# Reshaping a minibinder for a lipid A acyltransferase

The target is lipid A biosynthesis lauroyl acyltransferase from Sphingomonadales, and the sequence used here may cover just one domain.

Target sequence: MLSNPFLFTLLRILPASLASWLGGWLSANIARKSMKLRDERARRNLAILRPDLDDATREAMLTRRWFNLGRTMAELTNIDRLIDNDHVTVEDGDGYRRVLDGPGPLIALSVHLGNWDLLAAHIKASTDRPGLGIYDPPEDPRQAAMLKRARSSYMGEAITGDGAARGVLKHLAGRDRATLYILLDERRDRQVWFPRFGRDLPPSGNLSVALRLARKVGARFLPFYLIRSEGPHFRVHWHPPLDPALLSDDRIMDQVDAFLGKACVDHADQWLALHDMDLAAPVAAVAAAREEGAGGGMAG

The binder is a 76-residue minibinder that faces the target with a four-stranded sheet, its loops and a helix.

Starting sequence: GPEDYPQLFEKILTFRDGKGNKMILRFRLFKMGENKFIFVVDILHLGKTKRLSIELNSKDPDDLEFLKFAFAAFGN

Predicted complex (target, then binder):
């Protein structure tokens, strides 16, 4: 969809609210029909995460999720307009401002909720801090190239996995008050390892790397996420910064997991990775698969 | 104009924004020849119409891919 220049142009000339809605409509009514396996995985995972809800309520959430994901994809063409026209508000904006205005490097940690590209654009637009983002590109090379081009217009430098660690360290150590943006629910080896959802899993690779980097450069963590409230309107929620000088690795990991994990459960109808997890799998099999993938592959 | 050619499909989607304003999207595909098509999108709001259109050649692989998408999304 977004790789087509005509569709990109159409979404740009529409009012942003209509472009967002059209993306949602196409996703829920057209794309969903061709992605039945993903829809079934999401249904199984939602039943595990929200056993408190009846079947009809969970099914309505799945339909809203397809619509929300489609909105997010279409909104990539209008990130600038959403930022410029105040589509993003912040819970406790004064506290958030004080964190962003404070000293030292920050590592901002999030998940694929709401519109995660908009969250990256929001933090860049909200501060004079030098910014760097890390995320995995999609497998389709045309989609990857299109997304990289779109992202370069509204985020700072973006890098991907392999070989990234040296560039990230240079960014964090070489600039005053540098910010690094990391998504923790990335797909690796056909699995998503974060949040834990009460499972006894080893730490995610991105979170483990982030902890080592933070201790090396003296960075604090800022867990935060973006939630769609209505249409193309959003609210940022954030956790007070977590300081590795004051907290153990285990305490930081537990607090990040609790904060972002609760958000993913509460807002499963806006969470991209709901169809990528295998929450029913035995923990030992999941941990073994993760360790084999990490041992055989290079993580950034 | 494109209306002079046989129409292959028409899909109308209606949207109301948060202020209650009605907007209409009309998607149409016309056949101009054996391998030539024109896809038209009209955006109707408050009596005004904006139009975006593209000529497509089914022998071009990228245009064929778009035609398949357009039929799936907006065709019968």
């Amino acid at each position: 969809m977004l790789s087509n220049p005509f569709l990109f142009t159409l979404l740009r000339i529409l009012p942003a609210s209509l472009a967002s809605w059209l993306g949602g409509w196409l996703s829920a009514n057209i794309a969903r029909k061709s992605m039945k396996l993903r829809d079934e995985r999401a249904r199984r995972n939602l039943a595990i995460l929200r056993p408190d809800l009846d079947d009809a309520t969970r099914e309505a959430m799945l339909t809203r999720r397809w619509f929300n994901l489609g909105r997010t994809m279409a909104e990539l063409t209008n990130i600038d307009r959403l930022i410029d026209n105040d589509h993003v508000t912040v819970e406790d904006g004064d506290g958030y401002r004080r964190v962003l205005d404070g000293p030292g490097p920050l590592i901002a940690l999030s998940v694929h909720l709401g519109n995660w590209d908009l969250l990256a654009a929001h933090i860049k637009a909200s501060t004079d801090r030098p910014g760097l983002g890390i995320y995995d590109p999609p497998e389709d090379p045309r989609q990857a190239a299109m997304l990289k081009r779109a992202r370069s217009s509204y985020m700072g430098e973006a890098i991907t996995g392999d070989g990234a660690a040296r560039g990230v360290l240079k960014h964090l150590a070489g600039r005053d008050r540098a910010t690094l943006y990391i998504l923790l629910d990335e797909r690796r080896d056909r699995q998503v390892w974060f949040p834990r959802f009460g499972r006894d899993l080893p730490p995610s690779g991105n979170l483990s790397v982030a902890l080592r980097l933070a201790r090396k450069v003296g960075a604090r963590f800022l867990p935060f996420y973006l939630i769609r409230s209505e249409g193309p309107h959003f609210r940022v929620h954030w956790h007070p910064p977590l300081d590795p000088a004051l907290l153990s690795d285990d305490r930081i990991m537990d607090q990040v997991d609790a904060f972002l994990g609760k958000a993913c459960v509460d807002h499963a109808d806006q969470w991209l990775a709901l169809h990528d997890m295998d929450l029913a799998a035995p923990v030992a099999a999941v941990a073994a698969a993760r360790e084999e993938g990490a041992g055989g592959g290079m993580a950034g | 104009g494109p209306e002079d050619y046989p129409q292959l499909f028409e899909k109308i989607l209606t949207f109301r924004d948060g202020k209650g304003n009605k907007m209409i999207l009309r998607f149409r595909l016309f056949k101009m020849g054996e391998n030539k098509f024109i896809f038209v999108v009209d955006i109707l709001h408050l009596g005004k119409t904006k139009r975006l259109s593209i000529e497509l050649n089914s022998k071009d692989p990228d245009d064929l891919e778009f035609l398949k998408f357009a039929f799936a999304a907006f065709g019968n």

The site lies mostly on the helices near the target's N-terminus. Phe6, Leu7, Thr9, Leu10 and Ile13 form one stretch, and a loop at Leu14 and Pro15 leads to another bearing Ser17, Leu18, Trp21, Leu22, Trp25, Leu26 and Ile30. Arg142 and His233 join from further along the target chain.

All structures and outcomes here are computed predictions, with no experimental backing. Each trial edits the best design so far, called the reference, and is ranked against it.

## Trial 1: Met23→Val/Leu52→Glu

The binder's Met23 sits in a loop against the target's Pro15 and Leu18, while Leu52, on strand 4, covers target Phe6, Thr9, Leu10 and Ile13. Consider shortening the first and charging the second, which is predicted to worsen binding greatly.

The variant cannot be placed reliably on the target. A carboxylate in a greasy patch is the likely problem, though the edits are not tested separately.

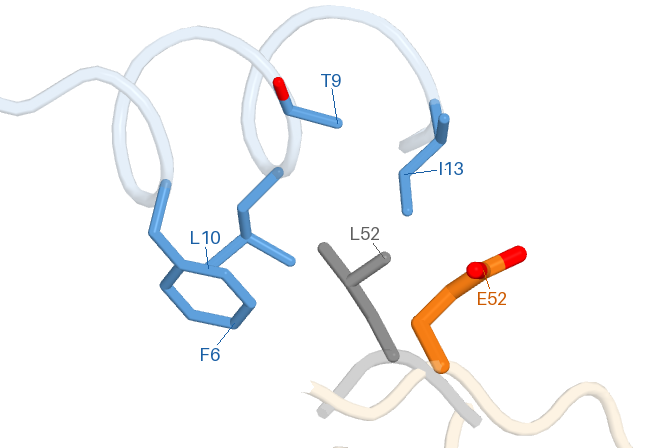
Leu52→Glu beside target Phe6, Thr9, Leu10 and Ile13, with the old side chain gray, the new one orange and target residues blue. Each close-up shows one of several predicted models, with close polar atoms joined by dashes; the text follows the consensus of the predictions, so the two can differ.

## Trial 2: Phe15→Leu/Glu65→Lys

Binder loop residue Phe15 touches the target's Ser17, Leu18 and Trp21, and Glu65, on the binder's helix, forms a salt bridge with target Arg142. This pair of edits seems to hurt predicted binding badly.

No dependable binding geometry emerges. Lysine may repel Arg142, but that cannot be separated from the effect of leucine in the loop.

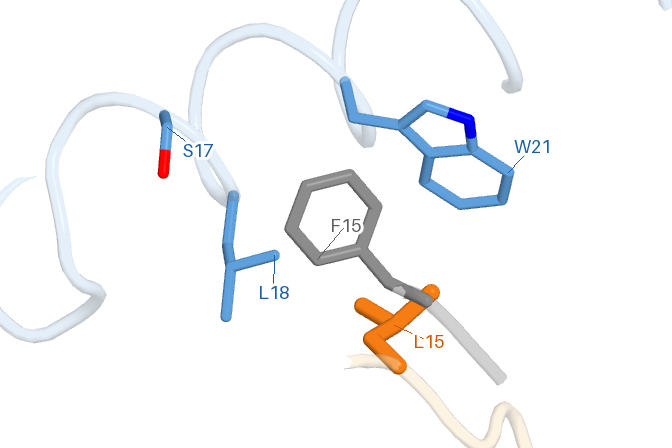
Phe15→Leu with target Ser17, Leu18 and Trp21.

## Trial 3: Ile54→Glu

Ile54, on binder strand 4, rests against the target's Phe6. The glutamate variant loses much of its predicted affinity.

Glu54 still reaches Phe6, so contact alone is not enough. Presumably the charge gives up water beside an aromatic ring that offers little in return.

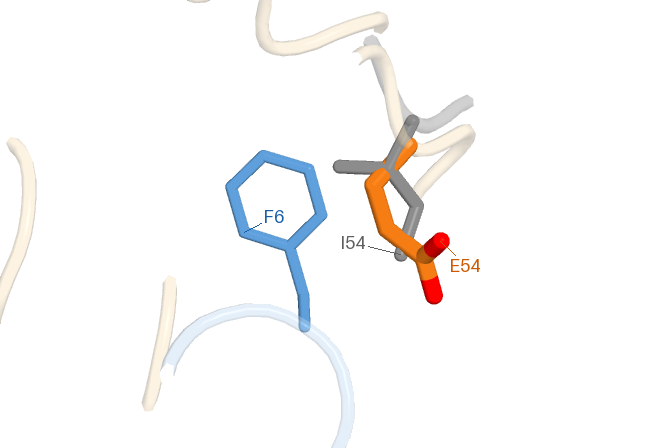
Ile54→Glu next to target Phe6.

## Trial 4: Ile43→Asn/Ile54→Met

The binder's Ile43, on strand 3, meets target Ile13 and Leu14, while its Ile54 meets Phe6. Computationally, the binder carrying both edits compares very unfavorably with the reference.

Its position on the target is uncertain. Methionine stays hydrophobic, so suspicion falls on the polar asparagine facing aliphatic side chains, although neither edit is isolated.

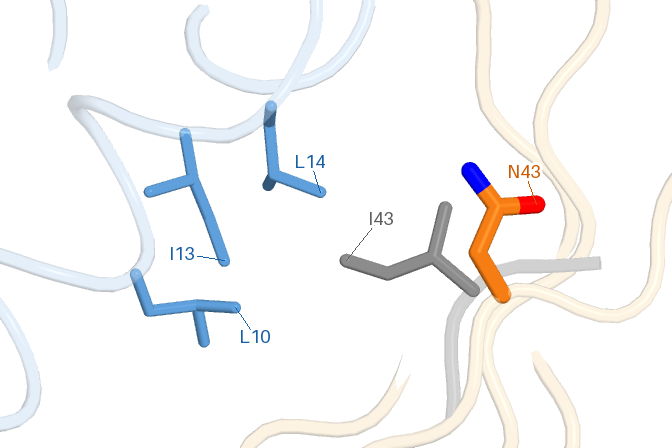
Ile43→Asn, laid onto the earlier design's pose, with target Leu10, Ile13 and Leu14.

## Trial 5: Leu13→Val

Leu13, on binder strand 1, lies against the target's Trp21 and Trp25. Following the change to valine, predicted affinity decreases sharply.

There is no trustworthy pose to inspect. Valine is also hydrophobic, but it is shorter and branches closer to the backbone, so it may fail to fill the space by the tryptophans. The starting design remains the reference.

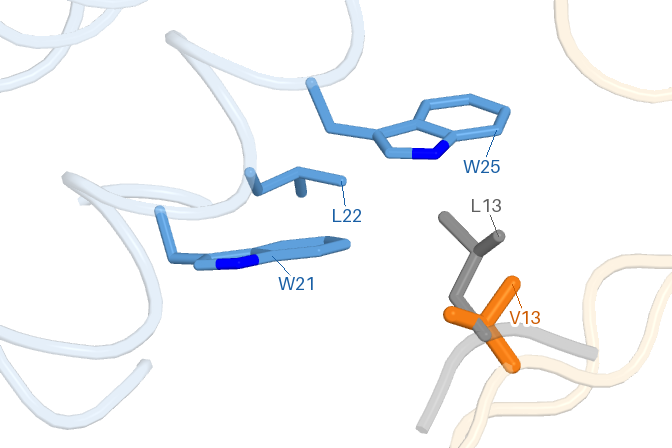
Leu13→Val with target Trp21, Leu22 and Trp25.

## Trial 6: Gly18→Asp

The binder's Gly18 is a loop residue with no lasting target contact. Consider aspartate here, which is predicted to improve binding.

Asp18 forms a hydrogen bond to the target's His233. The gain probably comes from this added polar attachment, away from the hydrophobic helices. The edit is carried forward in the new reference.

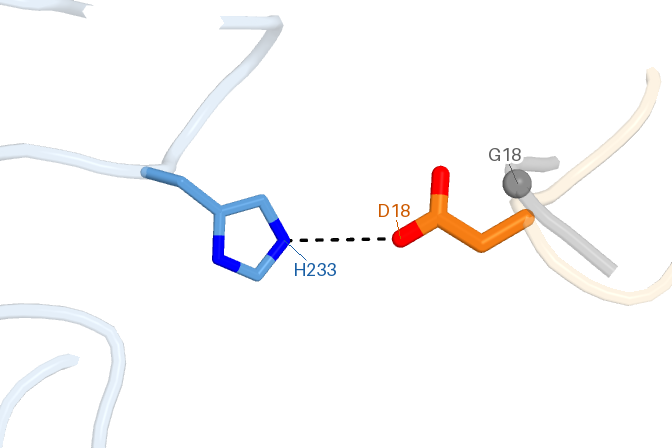
Gly18→Asp and target His233.

## Trial 7: Phe15→Pro/Met23→Ala

Both edits shrink binder loop residues: Phe15 contacts target Ser17, Leu18 and Trp21, and Met23 contacts target Pro15 and Leu18. Together they seem to help predicted binding greatly.

The binder's new Pro15 touches target Leu18 and Trp21, and Ala23 retains Leu18. Nearby, binder Asp17 now reaches Leu18 too, while Asp18 settles against target Ser17 and makes a backbone hydrogen bond to it. In exchange, binder Leu25 leaves target Leu18 and Leu22, and binder Ile43 leaves Ile13.

Smaller side chains may let the loop sit closer, though neither edit can take the credit alone. Both join Gly18→Asp in the reference.

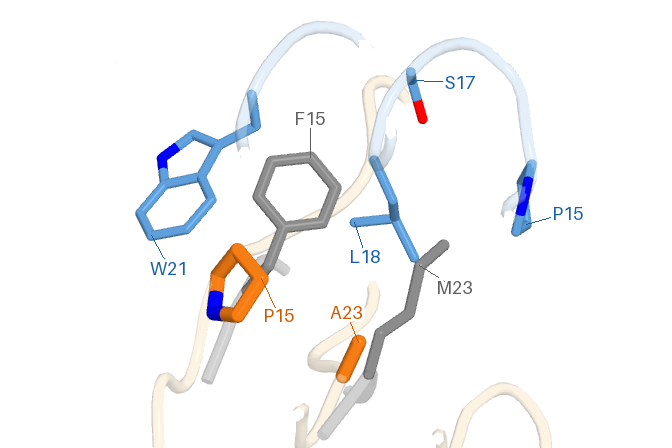
Phe15→Pro/Met23→Ala with target Pro15, Ser17, Leu18 and Trp21.

## Trial 8: Pro15→Ala/Ile54→Thr

The binder's Pro15 leans on target Leu18 and Trp21, and its Ile54 on Phe6. The variant roughly keeps its predicted affinity, and the reference stands.

Ala15 touches only Trp21, and Thr54 stays on Phe6. Binder His45 loses target Pro15, and binder Phe66 loses Phe6. Proline's rigid ring appears dispensable, suggesting that small size matters more here.

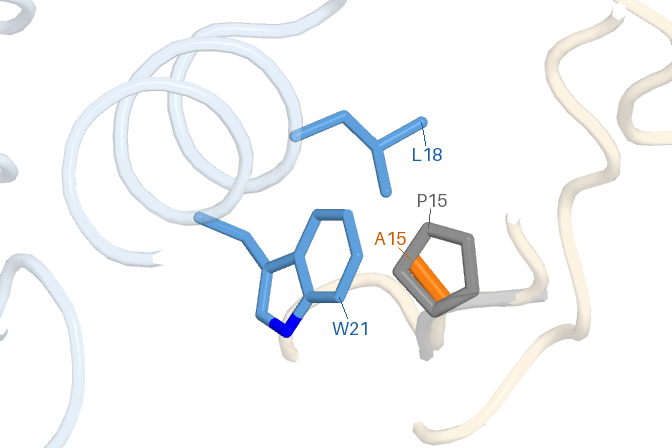
Pro15→Ala with target Leu18 and Trp21.

## Trial 9: Ala23→Ser/Ser53→Thr

Binder Ala23 contacts the target's Leu18, while Ser53, on strand 4, only grazes target Phe6. Computationally, the edited binder binds comparably to the reference, and neither edit is kept.

Both contacts stay as they were. An added hydroxyl and an added methyl are probably too modest to disturb these positions.

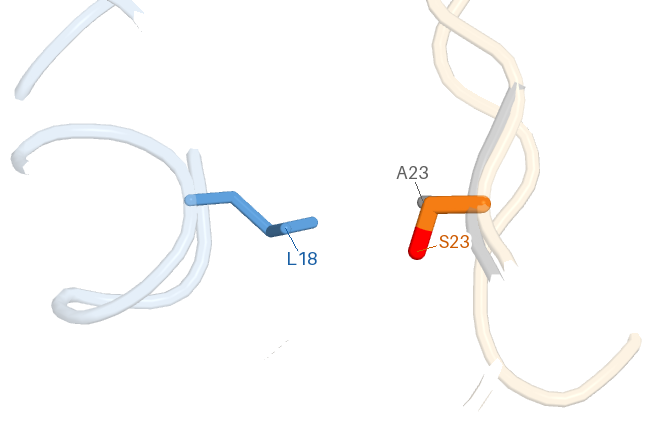
Ala23→Ser beside target Leu18.

## Trial 10: Leu52→Phe/Ile54→Val

On binder strand 4, Leu52 spans target Phe6, Thr9, Leu10 and Ile13, and Ile54 shares Phe6. Following these edits, predicted affinity is about maintained, so the reference stays.

The new side chains meet the same partners. Binder Leu56 gains target Phe6 as Phe39 and Val41 lose it, and binder Phe66 loses target Leu7. The patch seems able to rearrange around different hydrophobic shapes without net benefit.

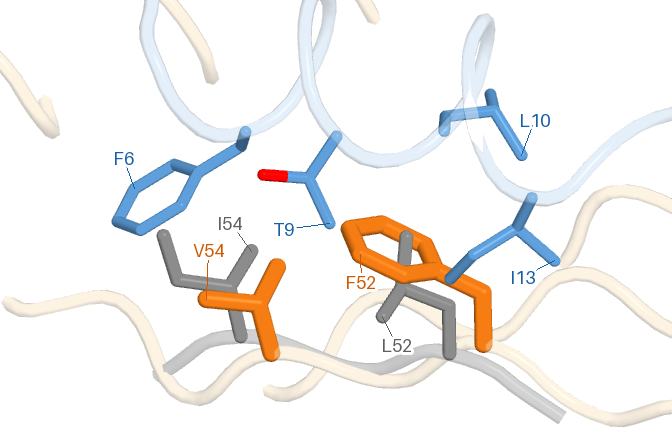
Leu52→Phe/Ile54→Val with target Phe6, Thr9, Leu10 and Ile13.

## Trial 11: Asp17→His/Ala73→Tyr

Asp17, in the binder's loop, touches target Leu18, and Ala73, on its helix, touches target Ile30. Consider enlarging both, which is predicted to make binding far worse.

His17 contacts target Ser17, Leu18 and Trp21, hydrogen bonding to Ser17 and the Leu18 backbone. Tyr73 reaches target Leu26, Ile30 and Ala31, and binder Leu25 regains Leu18. However, binder Asp18 loses its backbone hydrogen bond to Ser17, His45 loses target Leu18, and Phe69 loses target Leu26.

The added bulk may unseat its neighbors, but the contacts do not clearly explain so large a drop. Both edits are left behind.

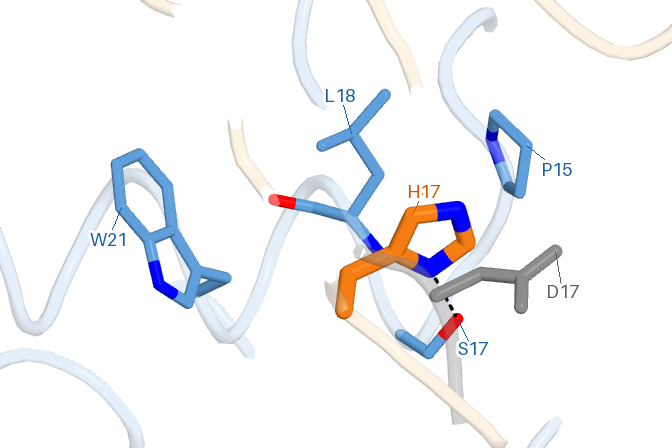
Asp17→His with target Pro15, Ser17, Leu18 and Trp21.

## Trial 12: Leu44→Lys

Leu44, on binder strand 3, makes no consistent contact with the target. Lysine here seems not to matter for predicted binding and is not kept.

Lys44 also stays clear of the target. Side chains alternate sides along a strand, so this one probably points away from the interface.

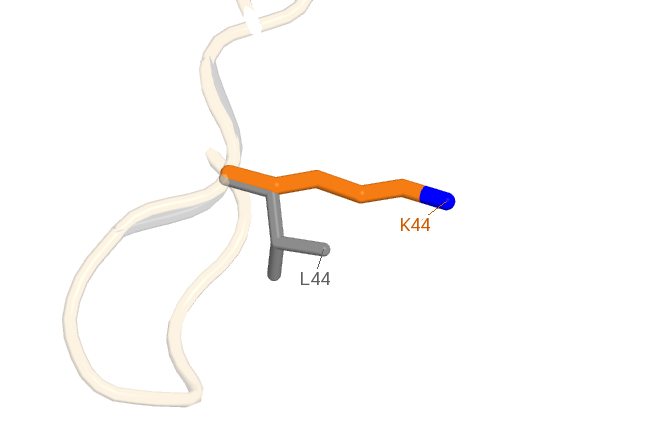
Leu44→Lys, with no target residue close enough to draw.

## Trial 13: Ile54→Val

This edit trims one carbon from binder Ile54, the neighbor of target Phe6. The valine variant keeps about the same predicted affinity, leaving the reference unchanged.

Val54 still touches the ring, so the missing carbon apparently contributes little.

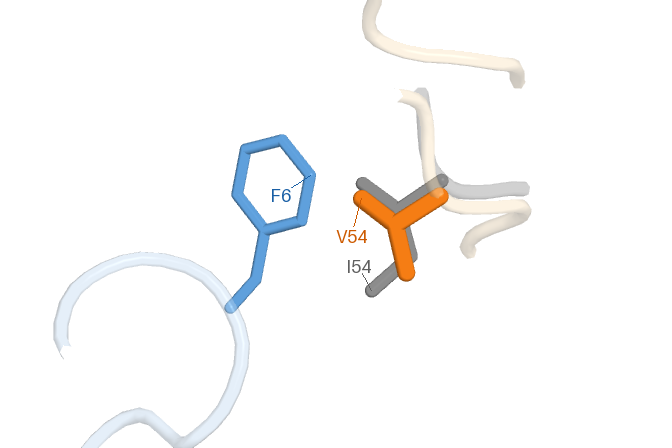
Ile54→Val beside target Phe6.

## Trial 14: Ile54→Thr/Phe71→Met

Binder Ile54 contacts target Phe6, whereas Phe71, on the binder's helix, has no stable target partner. Computationally, this variant binds much like the reference and does not replace it.

Thr54 holds the Phe6 contact, and Met71 remains uninvolved. Threonine probably fits because it is uncharged and branched like valine.

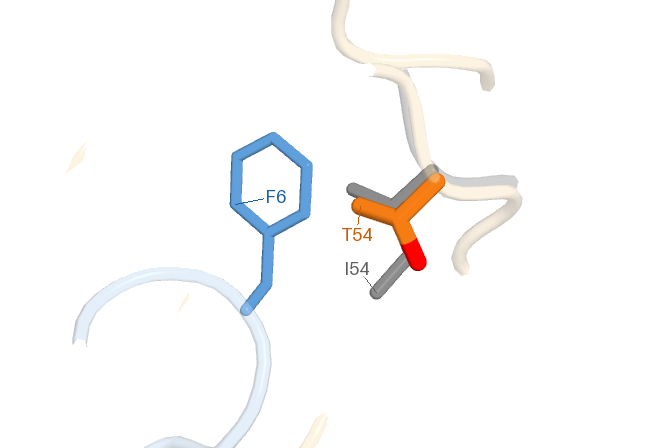
Ile54→Thr beside target Phe6.

## Trial 15: Ile54→Trp

Here binder Ile54, against target Phe6, becomes the largest amino acid. Predicted affinity is essentially maintained, and the reference stays.

Trp54 also lies against Phe6. The position seems to have room to spare, which points to charge as the trouble with glutamate, although that edit was made on the starting design.

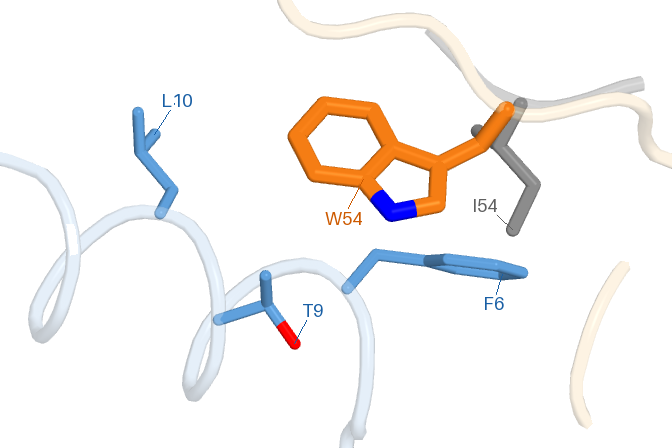
Ile54→Trp with target Phe6, Thr9 and Leu10.

## The resulting design

The best-ranked design carries Phe15→Pro/Gly18→Asp/Met23→Ala. It is predicted to bind far better than the start, and its interface is modelled with confidence.

Final sequence: GPEDYPQLFEKILTPRDDKGNKAILRFRLFKMGENKFIFVVDILHLGKTKRLSIELNSKDPDDLEFLKFAFAAFGN

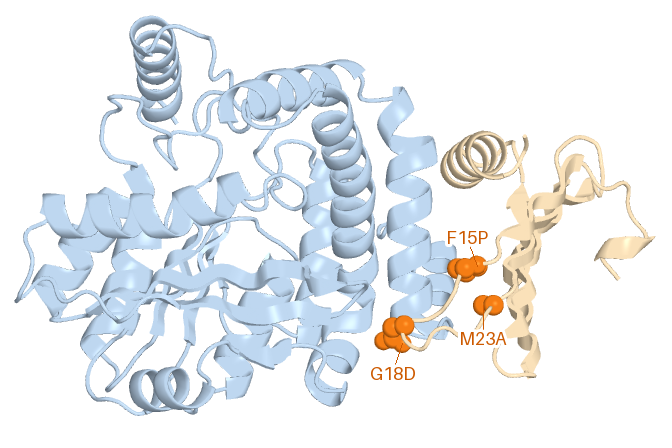
The final complex, with the target pale blue, the binder pale orange and side chains that differ from the start as orange spheres.

## What this target wants

The predictions favor a broad hydrophobic face. Binder Phe39, Val41, Ile43, Leu52, Ile54 and Phe66 cover the target from Phe6 to Leu14, while Phe69, Ala73 and Phe74 cover its Leu26 and Ile30. Binder position 13 appears to need leucine's reach toward target Trp21 and Trp25. Position 52 accepts leucine or phenylalanine, and position 54 tolerates uncharged residues from threonine to tryptophan.

Near target Ser17 and Leu18, the predictions favor small residues together at binder positions 15 and 23, with aspartate at 18 to hydrogen bond to target His233.

They disfavor glutamate at binder position 54 and valine at 13. On the weaker evidence of paired edits, they also argue against glutamate at 52, asparagine at 43, lysine at 65, and enlarging 17 and 73 together, even when that creates new contacts.